Substitutions in a nanobody against 5-hydroxyisourate hydrolase

The target is 5-hydroxyisourate hydrolase from Propionibacteriales: MTMSVSSRVVDATSGAPAVGVAVSLWESAAIEGEAPAEGAWTLLSQGHSQADGTVESWAVRQGIYRLVFAIGAWWAQCGMPTVYPEAVVTFSVTDPGTHCHVTLLVSPYAYTATVTTERPVE

The starting nanobody, numbered sequentially along its chain, is: DVQLVESGGGLVQPGGSLRLSCAASESLFSRFMMAWYRQGPGEQRELVAVIPTDGVAAYADSVKGRFTISRDNAKNMVYLLMSNLRPEDTAVYYCNRPRGGPWGQGTQVTVSS

All structures and binding outcomes here come from prediction, and none has been measured.

The first variant makes two substitutions in the binder, Val56Ile in CDR2 and Arg99Lys in CDR3. Val56 rests against the target's His48, while Arg99 forms a salt bridge with its Asp11, hydrogen-bonds to Thr13 and lies against Trp75 and Cys78. With both introduced, predicted affinity rises, and this variant becomes the incumbent, the design to beat. Ile56 still meets His48, and Lys99 keeps the arginine's partners while adding the target's Met80. The slimmer lysine may fit better, but either substitution could be responsible.

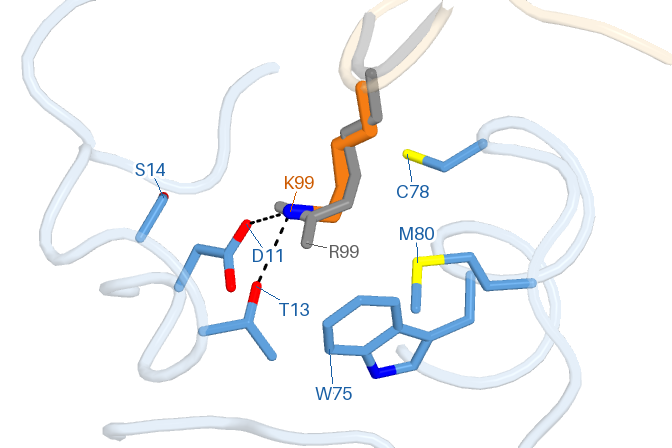
Arg99Lys near the target's Asp11, Thr13, Trp75, Cys78 and Met80, with the old side chain gray, the new one orange and target residues blue. These views use one predicted model apiece and draw its polar contacts as dashes; the text counts only contacts that most of the models share.

The next variant combines Val50Trp and Thr53Gln in CDR2. Val50 touches the target's Val19, and Thr53 sits against its Gln77, hydrogen-bonding through both backbone and side chain. One would expect this variant to bind far more weakly than the incumbent, which stays. The complex cannot be modelled with confidence, so there are no new contacts to read. Tryptophan may be too bulky for the valine's place, although the glutamine could also contribute.

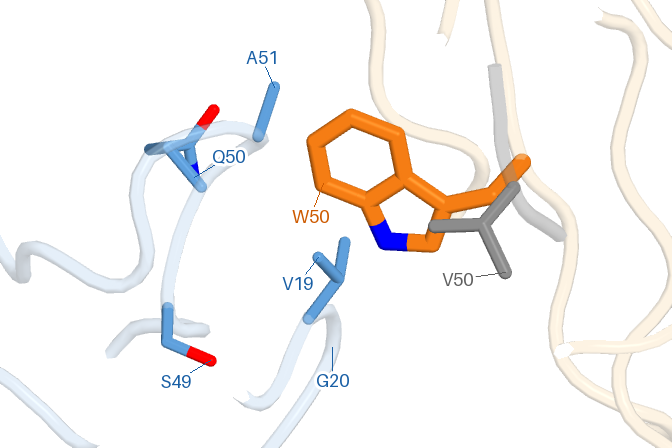
Val50Trp near the target's Val19, Gly20 and Gln50.

Thr53Val replaces the hydroxyl that bonds to the target's Gln77 with a methyl group. Judged against the incumbent, it leaves predicted binding about the same and is not kept. Val53 retains the backbone hydrogen bond and still lies against Gln77, suggesting that the side-chain bond is dispensable.

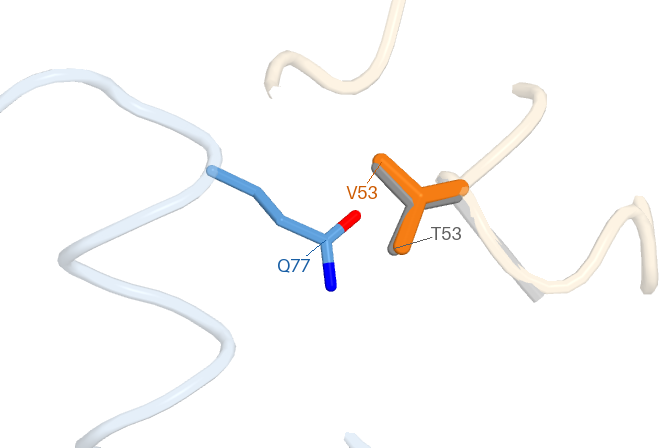
Thr53Val beside the target's Gln77.

Ala58Phe enlarges a CDR2 residue that touches only the target's Gln50. The substitution is predicted to enhance affinity and joins the incumbent. The ring spreads across the target's Val19, Gly20, His48 and Gln50, probably covering surface that alanine leaves exposed. That appears to outweigh three lost contacts: binder Met33 with target Trp74, binder Leu47 with target Val19, and the hydrogen bond from binder Asp54 to target His48.

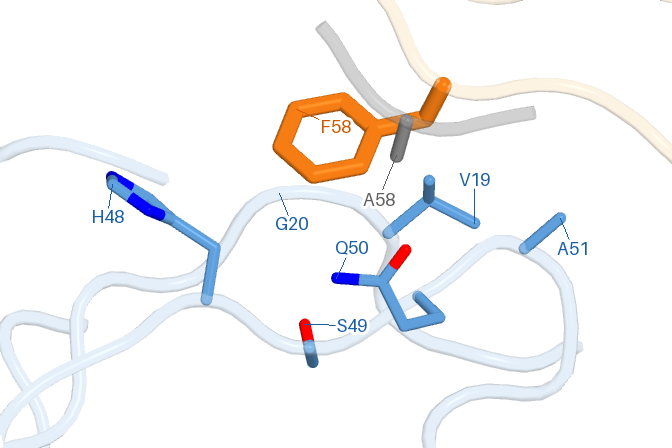
Ala58Phe with the target's Val19, Gly20, His48 and Gln50.

Pro52Leu and Thr53Pro together move a proline one step along CDR2. Pro52 only grazes the target's Gln77, while Thr53 now holds it through close contact and a backbone hydrogen bond. Modelled affinity rises, and both substitutions are carried forward. Leu52 brushes the target's Gly20, His48 and Gln77, Pro53 stays against Gln77 without the hydrogen bond, and the binder's Met33 regains the target's Trp74. These contacts do little to explain the gain. The pair may favor a better loop shape, but neither can be credited alone.

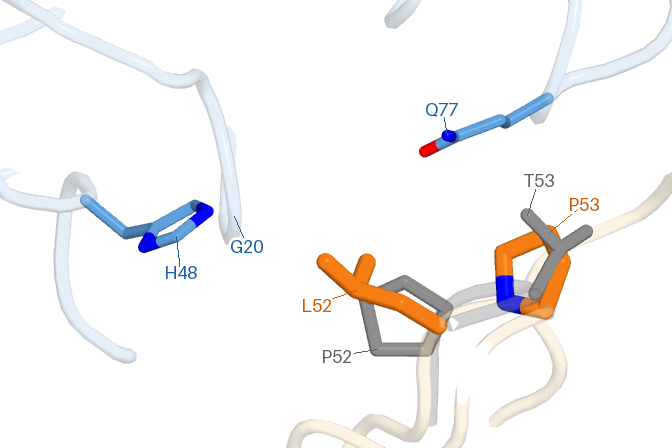
Pro52Leu and Thr53Pro near the target's Gly20, His48 and Gln77.

Met33Glu alters a CDR1 residue that lies against the target's Trp74 and Gln77 and makes a backbone-to-backbone hydrogen bond with the latter. One would expect weaker binding than with the incumbent, so methionine stays. Glu33 keeps both interactions with Gln77 but loses Trp74, and the binder's Phe32 and Lys99 fit less closely against the target's Gln77 and Asp11, respectively. A carboxylate is probably a poor substitute for a nonpolar chain beside the tryptophan.

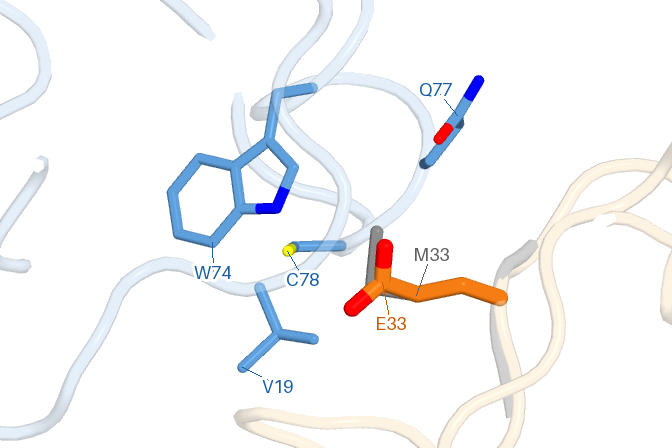
Met33Glu among the target's Val19, Trp74, Gln77 and Cys78.

Pro53Tyr exchanges the proline resting on the target's Gln77 for an aromatic residue. Against the incumbent, it diminishes predicted binding and is dropped. Tyr53 keeps that contact, restores the backbone hydrogen bond and is joined at Gln77 by the binder's Leu52, although Lys99 sits less snugly against the target's Asp11. The added contacts do not account for the decline, and proline's restraint on the loop may be worth more.

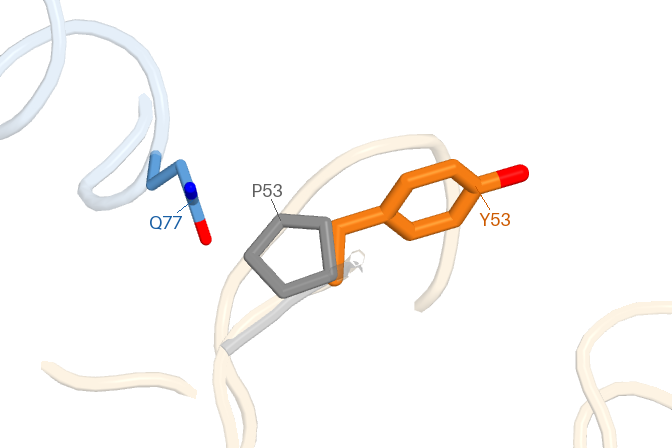
Pro53Tyr beside the target's Gln77.

Tyr59Phe in CDR2 is paired with Arg97Met in CDR3. Tyr59 hardly reaches the target's Ala51, and Arg97 hydrogen-bonds to the backbone of its Cys78. The pair is predicted to be roughly neutral for affinity, and the incumbent stands. Phe59 remains peripheral and Met97 finds no lasting partner, so the arginine's bond seems expendable. The binder's Lys99 again loosens against the target's Asp11 while keeping the salt bridge, so that loosening need not be costly.

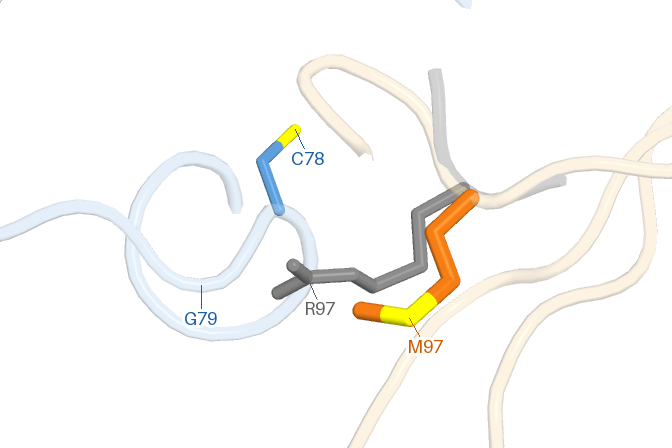
Arg97Met near the target's Cys78 and Gly79.

Lys99Ser shortens the side chain that pairs with the target's Asp11, bonds to Thr13 and runs along Trp75, Cys78 and Met80. Computed affinity falls sharply, and lysine is retained. Ser99 reaches only Cys78, touching it and bonding to its backbone, while the binder's Arg97 loses its own bond there and Phe32 leaves the target's Gln77. Serine presumably lacks both the charge and the length this site needs.

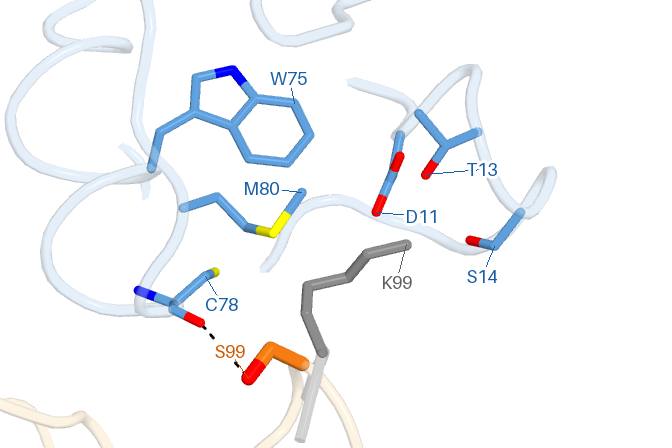
Lys99Ser with the target's Asp11, Thr13, Trp75, Cys78 and Met80.

Phe58Asn puts a small amide in place of the ring covering the target's Val19, Gly20, His48 and Gln50. This variant should bind far more weakly than the incumbent, according to the prediction, and is set aside. Asn58 touches Val19 and Gln50 and gains a hydrogen bond to the latter, but gives up Gly20 and His48. One polar bond apparently cannot replace broad coverage.

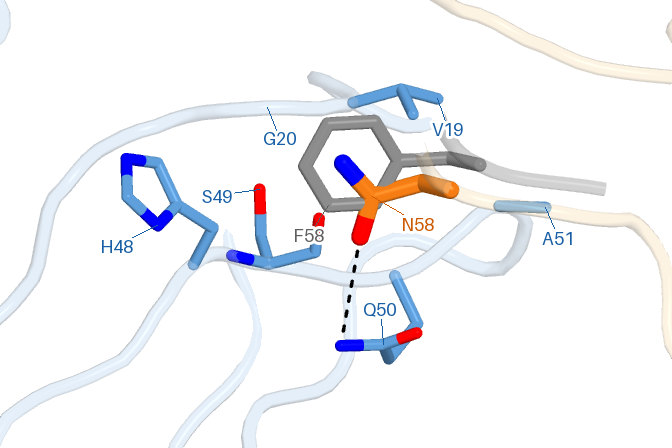
Phe58Asn with the target's Val19, Gly20, His48 and Gln50.

Leu52Phe enlarges a residue that only skims the target's Gly20, His48 and Gln77. It confers diminished binding in the model, so leucine stays. Phe52 presses against the target's Gly20, Trp74 and Gln77, while the binder's Phe32 loses Gln77. The ring may crowd the interface, gaining contacts at another residue's expense.

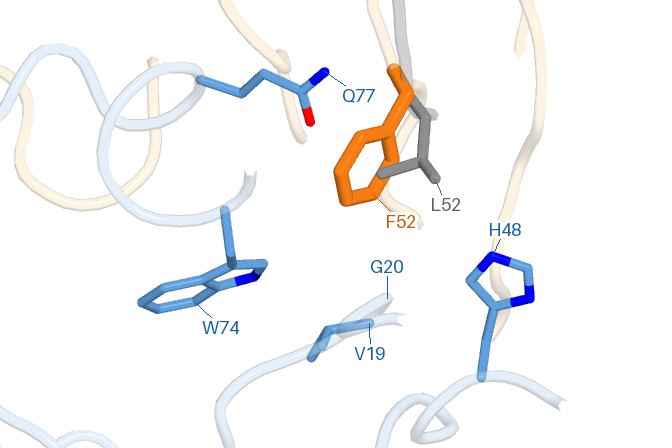
Leu52Phe near the target's Gly20, His48, Trp74 and Gln77.

Val50Ser and Phe58Leu change two binder residues that share the target's Val19, with Phe58 also covering Gly20, His48 and Gln50. The pair is predicted to reduce affinity and is not adopted. Ser50 scarcely reaches Val19, Leu58 touches nothing else, and the binder's Met33 loses the target's Trp74. Reduced nonpolar coverage is the likely cause, though each substitution's share is unknown.

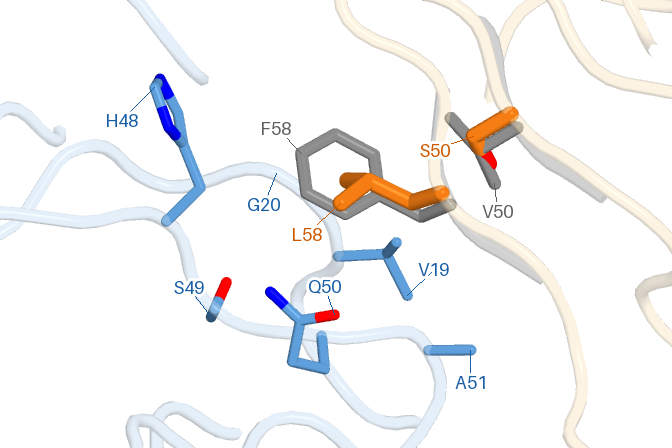
Val50Ser and Phe58Leu near the target's Val19, Gly20, His48 and Gln50.

Phe58Ile and Lys99Gly replace both the ring over the target's Val19 and His48 and the lysine paired with its Asp11. Predicted affinity drops steeply, leaving the incumbent in place. The binder shifts position, with Ile58 meeting the target's Val19, Gln50 and Ala51, Gly99 making no stable contact, and Arg97 losing its hydrogen bond. Removing the lysine could be enough, given the serine result, but isoleucine may add to the loss.

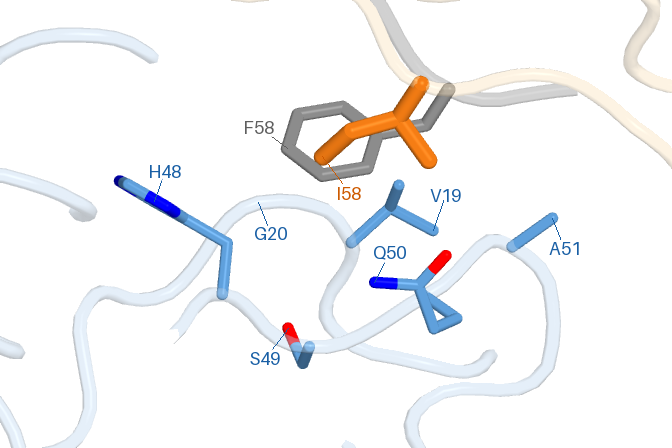
Phe58Ile with the target's Val19, Gly20, His48, Gln50 and Ala51.

Leu52Phe returns, now with Arg97Gln. Leu52 lightly touches the target's Gly20, His48 and Gln77, and Arg97 bonds to its Cys78 backbone. One would expect weaker binding than with the incumbent, and neither substitution is kept. Phe52 again meets the target's Gly20, Trp74 and Gln77, while Gln97 has no persistent partner. Since Leu52Phe is unfavorable alone, it plausibly explains the decline.

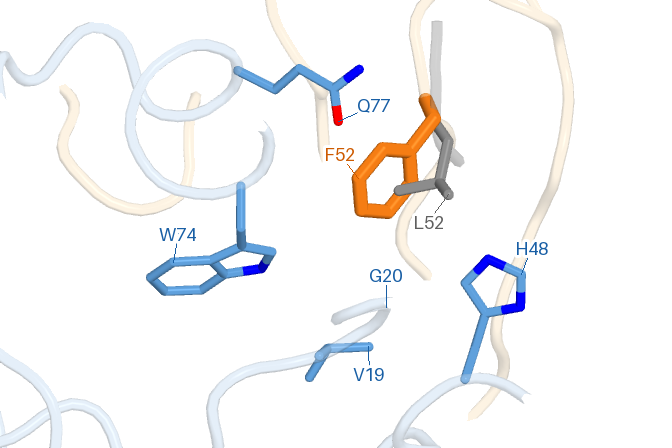
Leu52Phe among the target's Val19, Gly20, His48, Trp74 and Gln77.

Ile56Leu reshapes a side chain that by now only brushes the target's His48. Judged against the incumbent, it makes little difference to predicted binding, and isoleucine remains. Leu56 lies more firmly against His48, while the binder's Arg97 loses its bond to the target's Cys78. Both contacts may be minor, or the changes may offset each other.

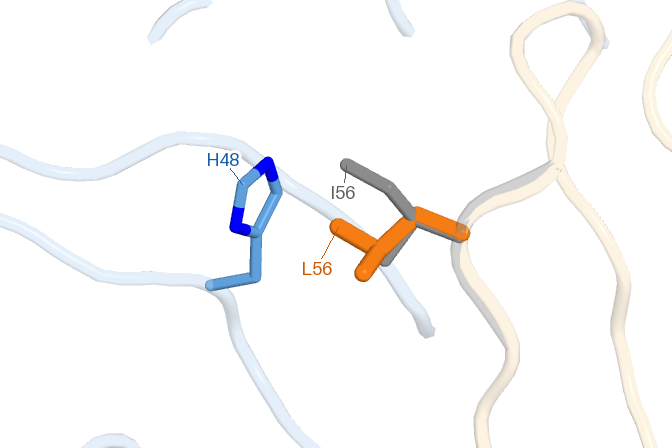
Ile56Leu beside the target's His48.

Pro53Ala and Phe58Met replace the proline on the target's Gln77 and the ring spanning its Val19, Gly20, His48 and Gln50. The pair is predicted to reduce affinity greatly and is discarded. The binder settles elsewhere, with Ala53 touching the target's Pro85 and bonding through its backbone to Glu86, and Met58 meeting Trp26 and Trp41. Losing loop restraint and aromatic coverage together may destabilize the original placement, but the two effects cannot be separated.

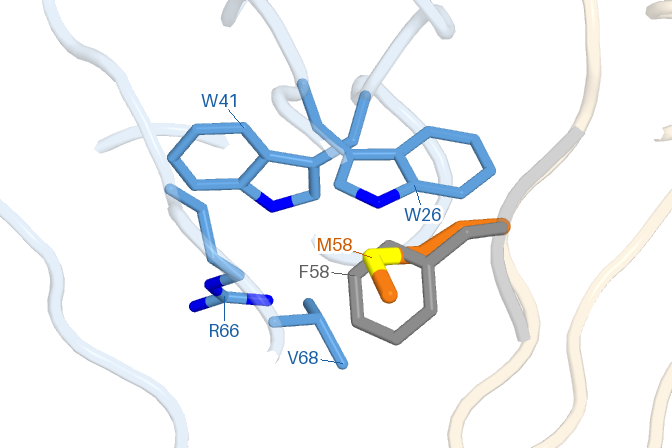
Phe58Met, with the old binder laid onto the new pose, near the target's Trp26, Trp41, Arg66 and Val68.

The best design carries Pro52Leu, Thr53Pro, Val56Ile, Ala58Phe and Arg99Lys. It is predicted to bind far better than the starting nanobody, with a confidently modelled interface.

Its sequence is: DVQLVESGGGLVQPGGSLRLSCAASESLFSRFMMAWYRQGPGEQRELVAVILPDGIAFYADSVKGRFTISRDNAKNMVYLLMSNLRPEDTAVYYCNRPKGGPWGQGTQVTVSS

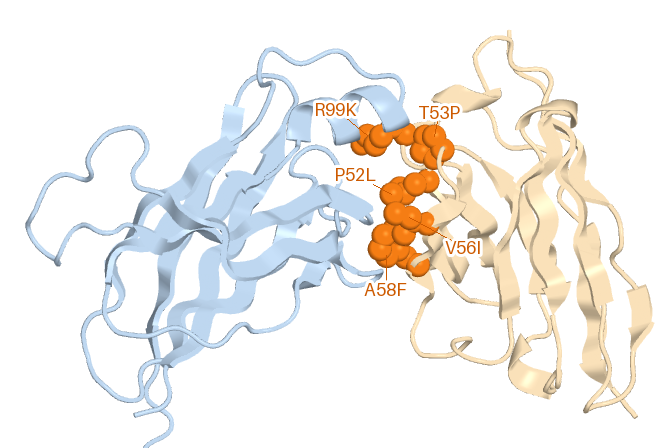
The whole final complex, with the target pale blue, the binder pale orange and side chains that differ from the start as orange spheres.

Against this target, the predictions favor a long, positively charged side chain at binder position 99, with lysine reaching the target's Asp11 and Thr13 along Trp75, Cys78 and Met80. At binder position 58 they favor a broad aromatic ring over the target's Val19, Gly20, His48 and Gln50. Around the target's Gln77 they favor the binder's Leu52 and Pro53 as a pair, alongside Phe32 and a nonpolar Met33 that also reaches the target's Trp74. A compact, nonpolar valine appears to suit binder position 50, although it is never changed alone, and positions 56, 59 and 97 seem more tolerant.

The predictions disfavor short, uncharged residues at binder position 99, giving up the ring at 58, a negative charge at 33, and aromatic bulk at 52 or 53. An extra hydrogen bond or contact does not by itself signal a gain in predicted affinity.